Interviewer: What is the target?

Designer: A PH domain-containing protein from Bacillota, possibly just one domain of it. The site is mostly helical, mixing hydrophobic and acidic side chains, and includes a loop. All structures and binding effects here are computed, not measured.

Interviewer: The target sequence is MGVPKIDLPEEEMKKWLNHIALICLSEDFQNLKKELEKIYLQASTEEDAQIAAFQDALYAFLAQEEDEQTCQTGAN

The starting binder, a nanobody, is QVQLVESGGGLVQAGGSLRLSCAASGSTSSIVTTGWYRQAPGKQRDFLAVIMVYGRTAYADSVKGRFTISRDNAKNTAYLQMNSLKVEDTAVYYCAAITINDPYNDYWGQGTQVTVSS

The two are predicted to dock like this:
């Protein structure tokens, strides 16, 4: 028998956080973030260039995954 | 890969306007940013404006309020609307793109000449 297995939002949140961590550790993500930082440092903005670059790089990778998942799950 | 072609350059009087176009072809779905730059003779290439494919725009101080970057996703085309042009805006204008998986390998157009006469 044993302890009932509990499906908690915490376990899904851990998987999501691990996924984001793997993206952020990837060389491709770091390279994109660095290039976006260079661009935003040249811009007239009150927004922190490092934060803006991080957000845009992460958004780009997550949006690409949604597109790939849609293609992979498309109808035959 | 990605190919970029600028158009819309030419001769214009000071105070006038031009709209530049940057048409992208090839693997356009990988593009994350499109930006505009310019280079006058004997000077380094200057940043002007950038648009993220997901909405954010940013501008150099030198053109803020006069230049507007925009994008037509259906045409894979970015635009630079240039108003209140000055003689010092005379330069070759380039568009450039960064792709998600190879951001160090920027894609550049061949450039389009803008000449502003007084």
């Amino acid at each position: 028998m044993g302890v009932p297995k509990i499906d908690l939002p915490e376990e899904e949140m851990k998987k999501w956080l691990n996924h984001i961590a793997l993206i952020c550790l990837s060389e491709d993500f770091q390279n994109l973030k660095k290039e976006l930082e260079k661009i935003y440092l040249q811009a007239s903005t009150e927004e922190d260039a490092q934060i803006a670059a991080f957000q845009d790089a992460l958004y780009a990778f997550l949006a690409q995954e949604e597109d790939e998942q849609t293609c992979q799950t498309g109808a035959n | 890969q990605v190919q970029l072609v600028e158009s819309g350059g030419g001769l214009v009087q000071a105070g006038g306007s031009l709209r530049l176009s940057c048409a992208a072809s090839g693997s356009t779905s990988s593009i994350v940013t499109t930006g505009w730059y310019r280079q006058a003779p004997g000077k380094q290439r200057d940043f002007l404006a950038v648009i993220m494919v997901y909405g954010r725009t940013a501008y150099a101080d030198s053109v803020k309020g006069r230049f507007t970057i925009s994008r037509d996703n259906a045409k894979n085309t970015a635009y630079l609307q240039m108003n209140s042009l000055k003689v010092e805006d005379t330069a070759v204008y380039y568009c450039a793109a960064i792709t998600i998986n190879d951001p160090y390998n920027d894609y550049w157009g061949q450039g389009t000449q803008v000449t502003v006469s007084s």

How do we refer to residues?

Designer: Numbering is sequential along each chain, not by an antibody scheme. Mutated residues are always the binder's, and the partners they touch are the target's.

Interviewer: The first candidate is Arg56→Ser + Ile100→Lys + Asn101→Leu + Pro103→Ala. What do the originals touch?

Designer: Arg56, in CDR2, salt-bridges to Asp56 and hydrogen-bonds to Tyr40 and Gln55. In CDR3, Ile100 rests on Ala60, Phe61 and Gln64, Asn101 grazes Asp28 and Gln64, and Pro103 meets Asn31, Leu32 and Glu35. The candidate scores below the start. Leu101 gains packing, but the salt bridge goes, Lys100 keeps only Phe61 and Ala103 only Leu32. Any of these losses could matter.

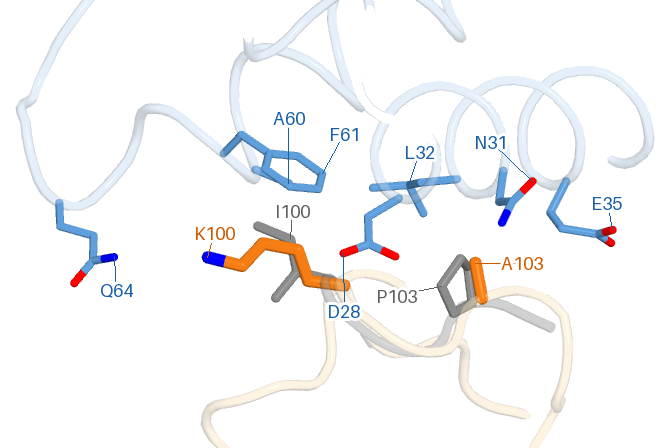
Ile100→Lys and Pro103→Ala near target Leu32 and Phe61, with old side chains gray, new ones orange and target residues blue. Only one of the repeated predictions is pictured each time, with dashes for its possible hydrogen bonds; the discussion ignores those that don't recur across predictions.

Interviewer: What about Met52→Trp + Tyr59→Phe + Asn101→Tyr + Tyr104→Lys?

Designer: In CDR2, Met52 lies against Leu36 and Asp56, and Tyr59 makes a backbone hydrogen bond with Ser44. Asn101 has its faint contacts, while Tyr104 touches Asn31 and Glu35. Computed binding goes up, making this the running best. Trp52 meets Asp56 and target Tyr59, Tyr101 covers Phe61 and Gln64, and Lys104 sits against Glu35, though Phe59 lacks the backbone bond. Aromatic packing and complementary charge may both help.

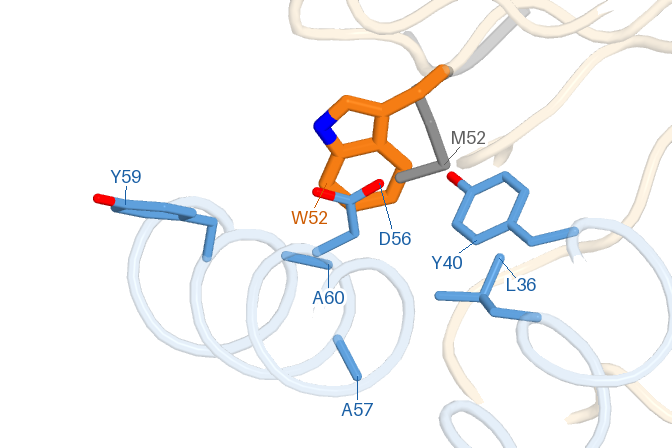
Met52→Trp near target Leu36, Asp56 and Tyr59.

Interviewer: And Arg56→Asn alone?

Designer: Arg56 now lies along Tyr40 and Ala52, bonding to Gln55 and Asp56. The mutant scores below the running best. Asparagine merely brushes Asp56, probably lacking both the reach and the charge.

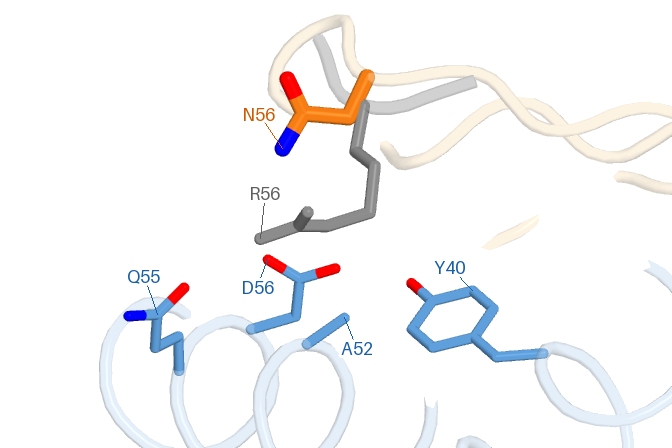
Arg56→Asn near target Tyr40, Gln55 and Asp56.

Interviewer: How does Trp52→Ala + Tyr54→Leu + Ile98→Ser + Ile100→Leu fare?

Designer: Trp52 contacts Asp56 and target Tyr59, Tyr54 touches Ala63, Ile98 skims Ile39 and its neighbours, and Ile100 has its three partners. Computed binding holds about level, so the running best stays. Leu100 keeps those partners, Leu54 takes over target Tyr59, and the binder's Val32 gains hydrophobic packing, perhaps offsetting the smaller side chains.

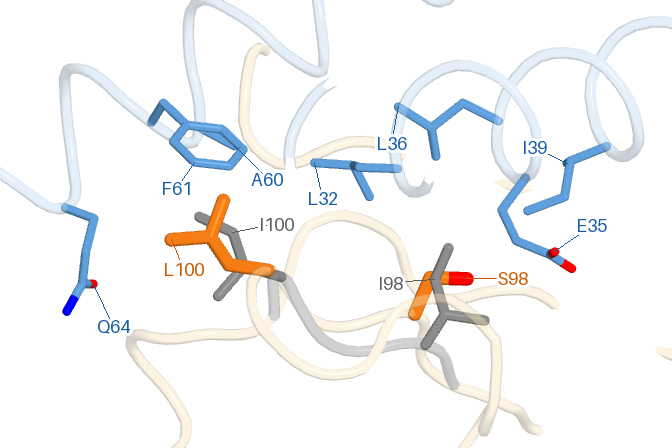
Ile100→Leu and Ile98→Ser near target Ile39, Ala60 and Phe61.

Interviewer: Next is Thr33→Phe + Ala58→Trp + Phe59→Tyr + Tyr101→Lys.

Designer: Thr33, in CDR1, grazes Leu36, Ile39 and Tyr40. Ala58 and Phe59 brush Ala43, and Tyr101 covers Phe61 and Gln64. This scores far below the running best. No reliable binding arrangement emerges, so contacts cannot explain it, though two new bulky rings might crowd the interface.

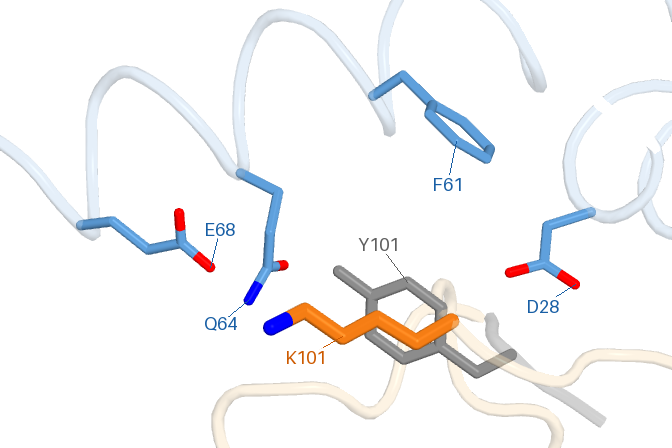
Tyr101→Lys near target Phe61 and Gln64.

Interviewer: What does Arg56→Tyr do?

Designer: It removes the arginine bonded to Gln55 and Asp56, and computed binding goes down sharply. The tyrosine finds no lasting partner. Size evidently cannot substitute for a flexible, positive side chain here.

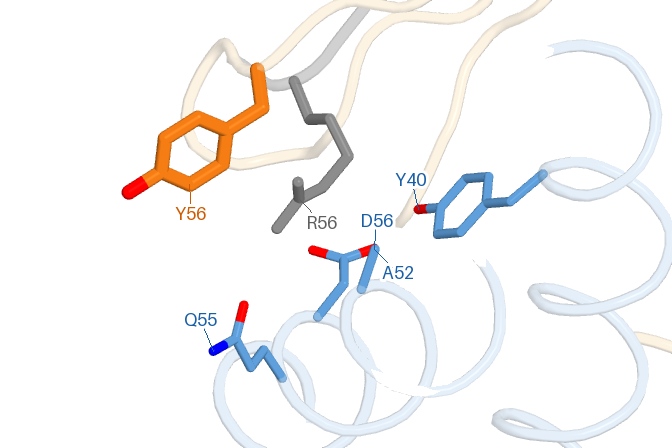
Arg56→Tyr near target Tyr40, Gln55 and Asp56.

Interviewer: And Phe59→Tyr + Ile98→Leu + Ile100→Gly + Tyr101→Trp?

Designer: The first two positions touch lightly, while Ile100 and Tyr101 share Phe61 and Gln64. The candidate scores far below the running best, with no dependable pose. Glycine may leave a gap and loosen CDR3, but that is conjecture.

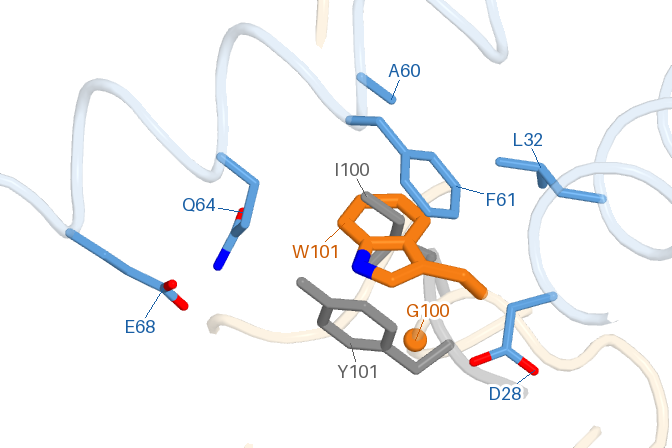
Tyr101→Trp and Ile100→Gly near target Phe61 and Gln64.

Interviewer: What happens with Trp52→Tyr?

Designer: Trp52 rests on Asp56 and target Tyr59. With this mutation computed binding goes up, and it becomes the running best. Tyr52 still lies against Asp56 and hydrogen-bonds to the backbone of Asp56 and Ala60, so a well-placed polar group likely helps. The binder's Arg56 also adds a salt bridge to Glu47, and its Phe59 recovers the Ser44 backbone bond.

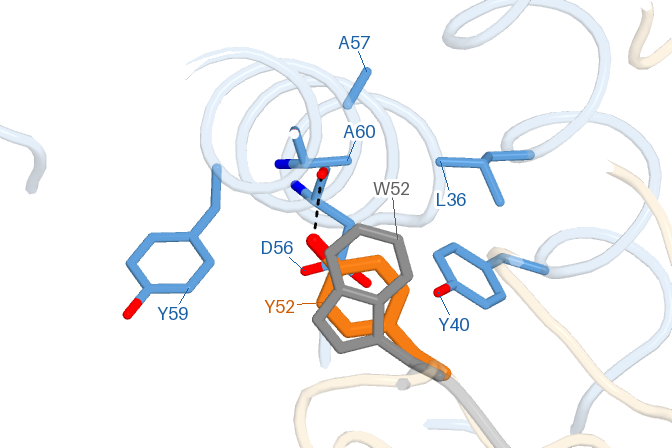
Trp52→Tyr near target Asp56, Tyr59 and Ala60.

Interviewer: Then Tyr52→Leu + Phe59→Tyr + Ile98→Ala + Lys104→Ser?

Designer: Tyr52 and Phe59 make those backbone contacts, Ile98 sits on Ile39, and Lys104 on Glu35. The result scores far below the running best. Position 59 keeps its bond, but Leu52 makes none, Ala98 leaves Ile39, and Ser104 shifts to Asn31. The binder's Asp106 also lies near Glu35, a possible repulsion.

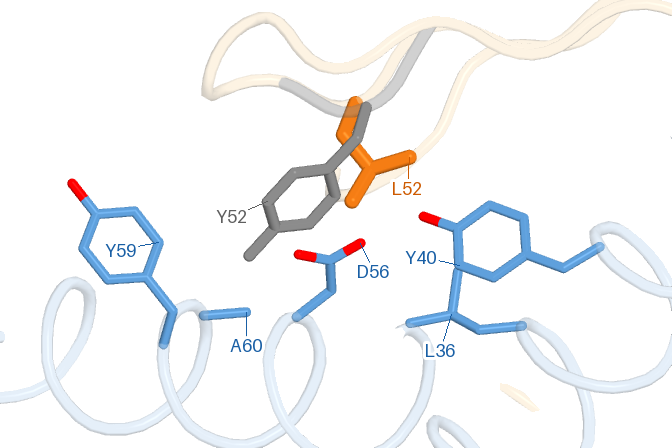
Tyr52→Leu near target Tyr40, Asp56 and Ala60.

Interviewer: How about Tyr52→Met + Phe59→Tyr + Tyr101→Asn + Lys104→Glu?

Designer: Tyr52, Phe59 and Lys104 start with those same partners, and Tyr101 now hydrogen-bonds to Glu68 besides covering Phe61 and Gln64. Computed binding goes down. Met52 packs without hydrogen bonds, Asn101 has no stable contact, and Glu104 meets Asn31 instead of Glu35, plausibly avoiding a like charge.

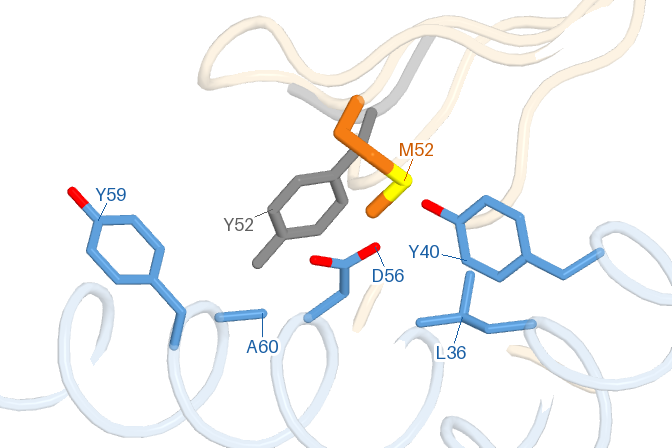
Tyr52→Met near target Leu36, Asp56 and Ala60.

Interviewer: And Tyr52→Leu by itself?

Designer: It replaces the residue bonded to the backbone of Asp56 and Ala60, and scores below the running best. Leucine still touches Asp56, but its side chain cannot hydrogen-bond, which supports a role for tyrosine's hydroxyl.

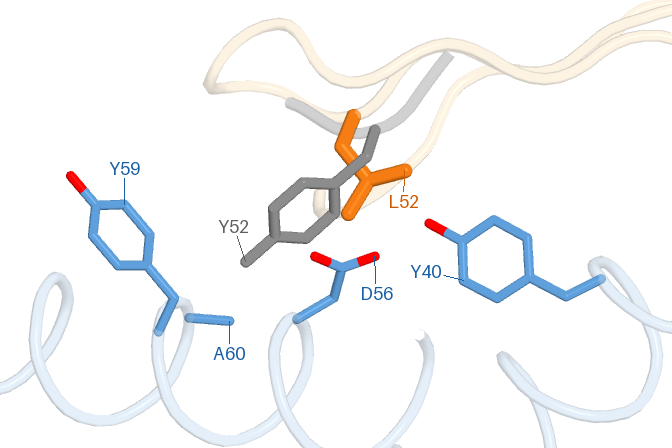
Tyr52→Leu near target Asp56, Tyr59 and Ala60.

Interviewer: What of Ile100→Leu alone?

Designer: Ile100 sits against Ala60, Phe61 and Gln64. Computed binding is essentially unchanged, and isoleucine stays. Leucine keeps all three contacts, suggesting either medium-sized hydrophobic side chain fits.

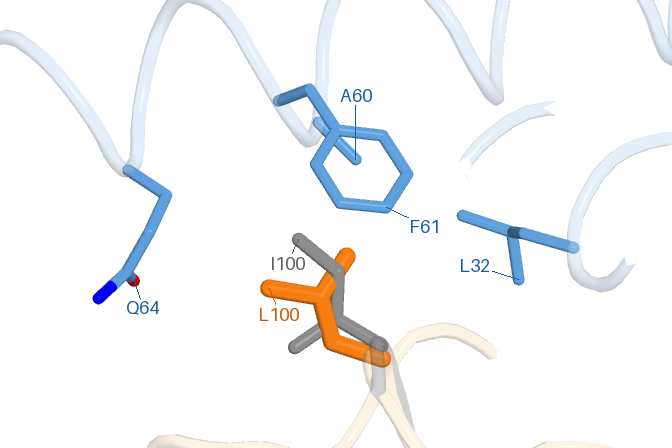
Ile100→Leu near target Ala60, Phe61 and Gln64.

Interviewer: Now Arg56→Asn + Ala58→His + Tyr101→Glu + Pro103→Tyr.

Designer: Arg56 bridges Glu47 and Asp56, Ala58 grazes Ala43, Tyr101 bonds to Glu68, and Pro103 meets Asn31, Leu32 and Glu35. Computed binding goes down steeply, and no credible pose remains. Losing a positive charge while adding a negative one probably suits this acidic surface poorly.

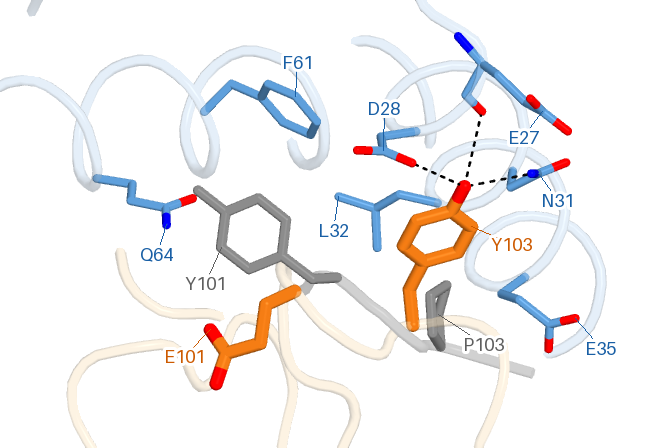
Pro103→Tyr and Tyr101→Glu near target Leu32, Glu35 and Phe61.

Interviewer: And Phe59→Asn + Thr99→Val + Ile100→Trp + Pro103→Ile?

Designer: Phe59 bonds to Ser44, Thr99 skims Leu32, and Ile100 and Pro103 each have their three partners. It scores below the running best. The Ser44 bond goes, Val99 has no steady partner, and Ile103 trades Glu35 for Asp28. Trp100 retains only Gln64, perhaps being too large.

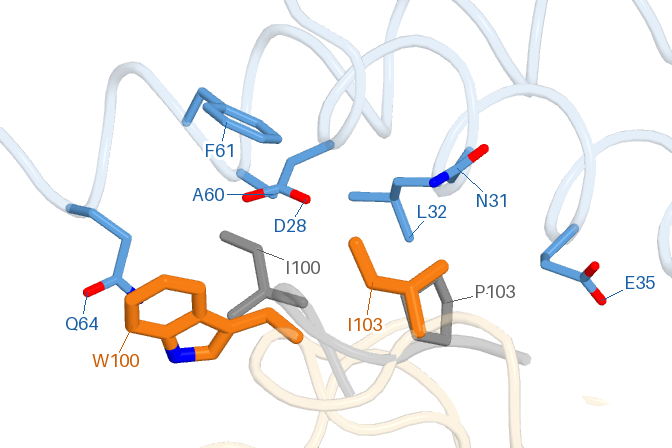
Pro103→Ile and Ile100→Trp near target Asp28, Leu32 and Gln64.

Interviewer: What about Arg56→Gly + Phe59→Tyr + Tyr101→Lys + Lys104→Arg?

Designer: The originals hold Glu47 and Asp56, Ser44, Phe61 and Glu68, and Glu35, respectively. Computed binding goes down by a wide margin. Arg104 keeps Glu35, but Gly56 loses contact, Lys101 only grazes Asp28, and the Ser44 bond disappears. Several anchors going together is the likely cause.

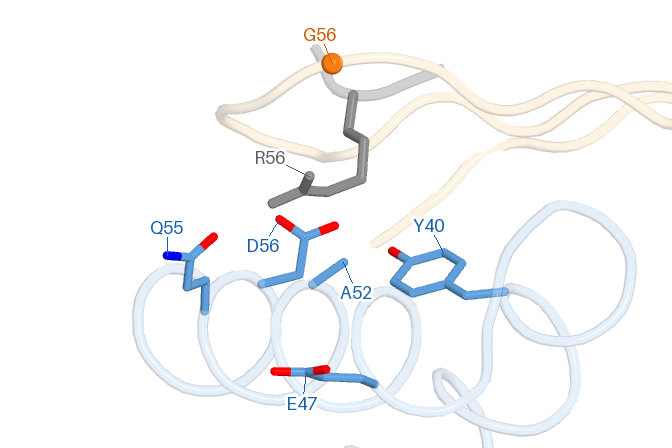
Arg56→Gly near target Glu47, Gln55 and Asp56.

Interviewer: And Arg56→Met + Phe59→Glu + Ile100→Ser + Pro103→Lys?

Designer: These positions supply the salt bridges, the Ser44 bond, and packing on Phe61 and Leu32. The candidate scores far below the running best. Without a trustworthy pose no single cause stands out, though methionine cannot replace arginine's charge.

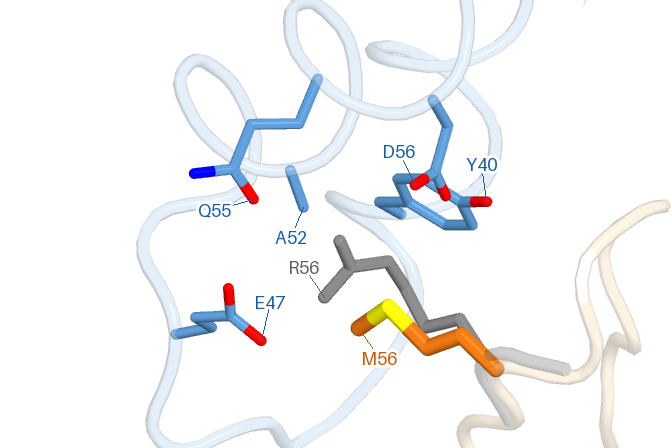
Arg56→Met near target Glu47 and Asp56, with the variant laid onto the earlier design's pose.

Interviewer: Which design comes out best overall?

Designer: The one carrying Met52→Tyr + Tyr59→Phe + Asn101→Tyr + Tyr104→Lys. It scores far above the start, with a confidently predicted interface. Its sequence is QVQLVESGGGLVQAGGSLRLSCAASGSTSSIVTTGWYRQAPGKQRDFLAVIYVYGRTAFADSVKGRFTISRDNAKNTAYLQMNSLKVEDTAVYYCAAITIYDPKNDYWGQGTQVTVSS

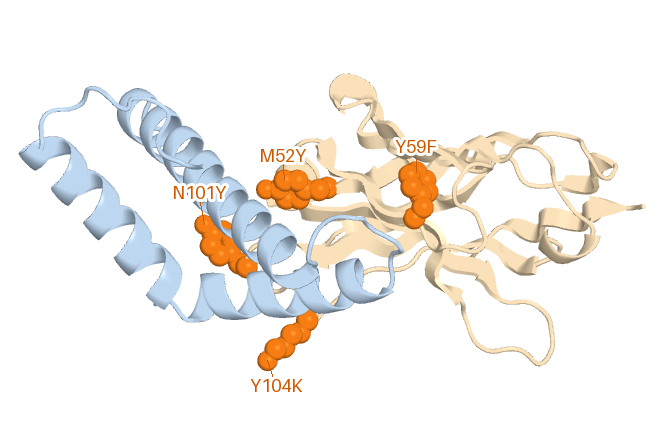
The whole final complex, target pale blue and binder pale orange, with side chains that differ from the start as orange spheres.

Interviewer: So what does this target want from a binder?

Designer: The predictions favor arginine at binder position 56, reaching target Glu47, Gln55 and Asp56, and tyrosine at 52, bonding to the helix backbone. Single mutations support both, and show isoleucine or leucine serving at 100, against target Phe61.

With less certainty, since they changed only in groups, the predictions favor tyrosine at binder 101 beside target Phe61 and Glu68, proline at 103 on Leu32, and a positive side chain at 104 near Glu35. Binder position 59 holds Ser44 through its backbone, so phenylalanine has no demonstrated advantage there.

They disfavor replacing the binder's Arg56 or swapping its Tyr52 for a purely hydrophobic residue. More tentatively, they argue against tiny or bulky side chains at 100 and new negative charges facing this acidic site.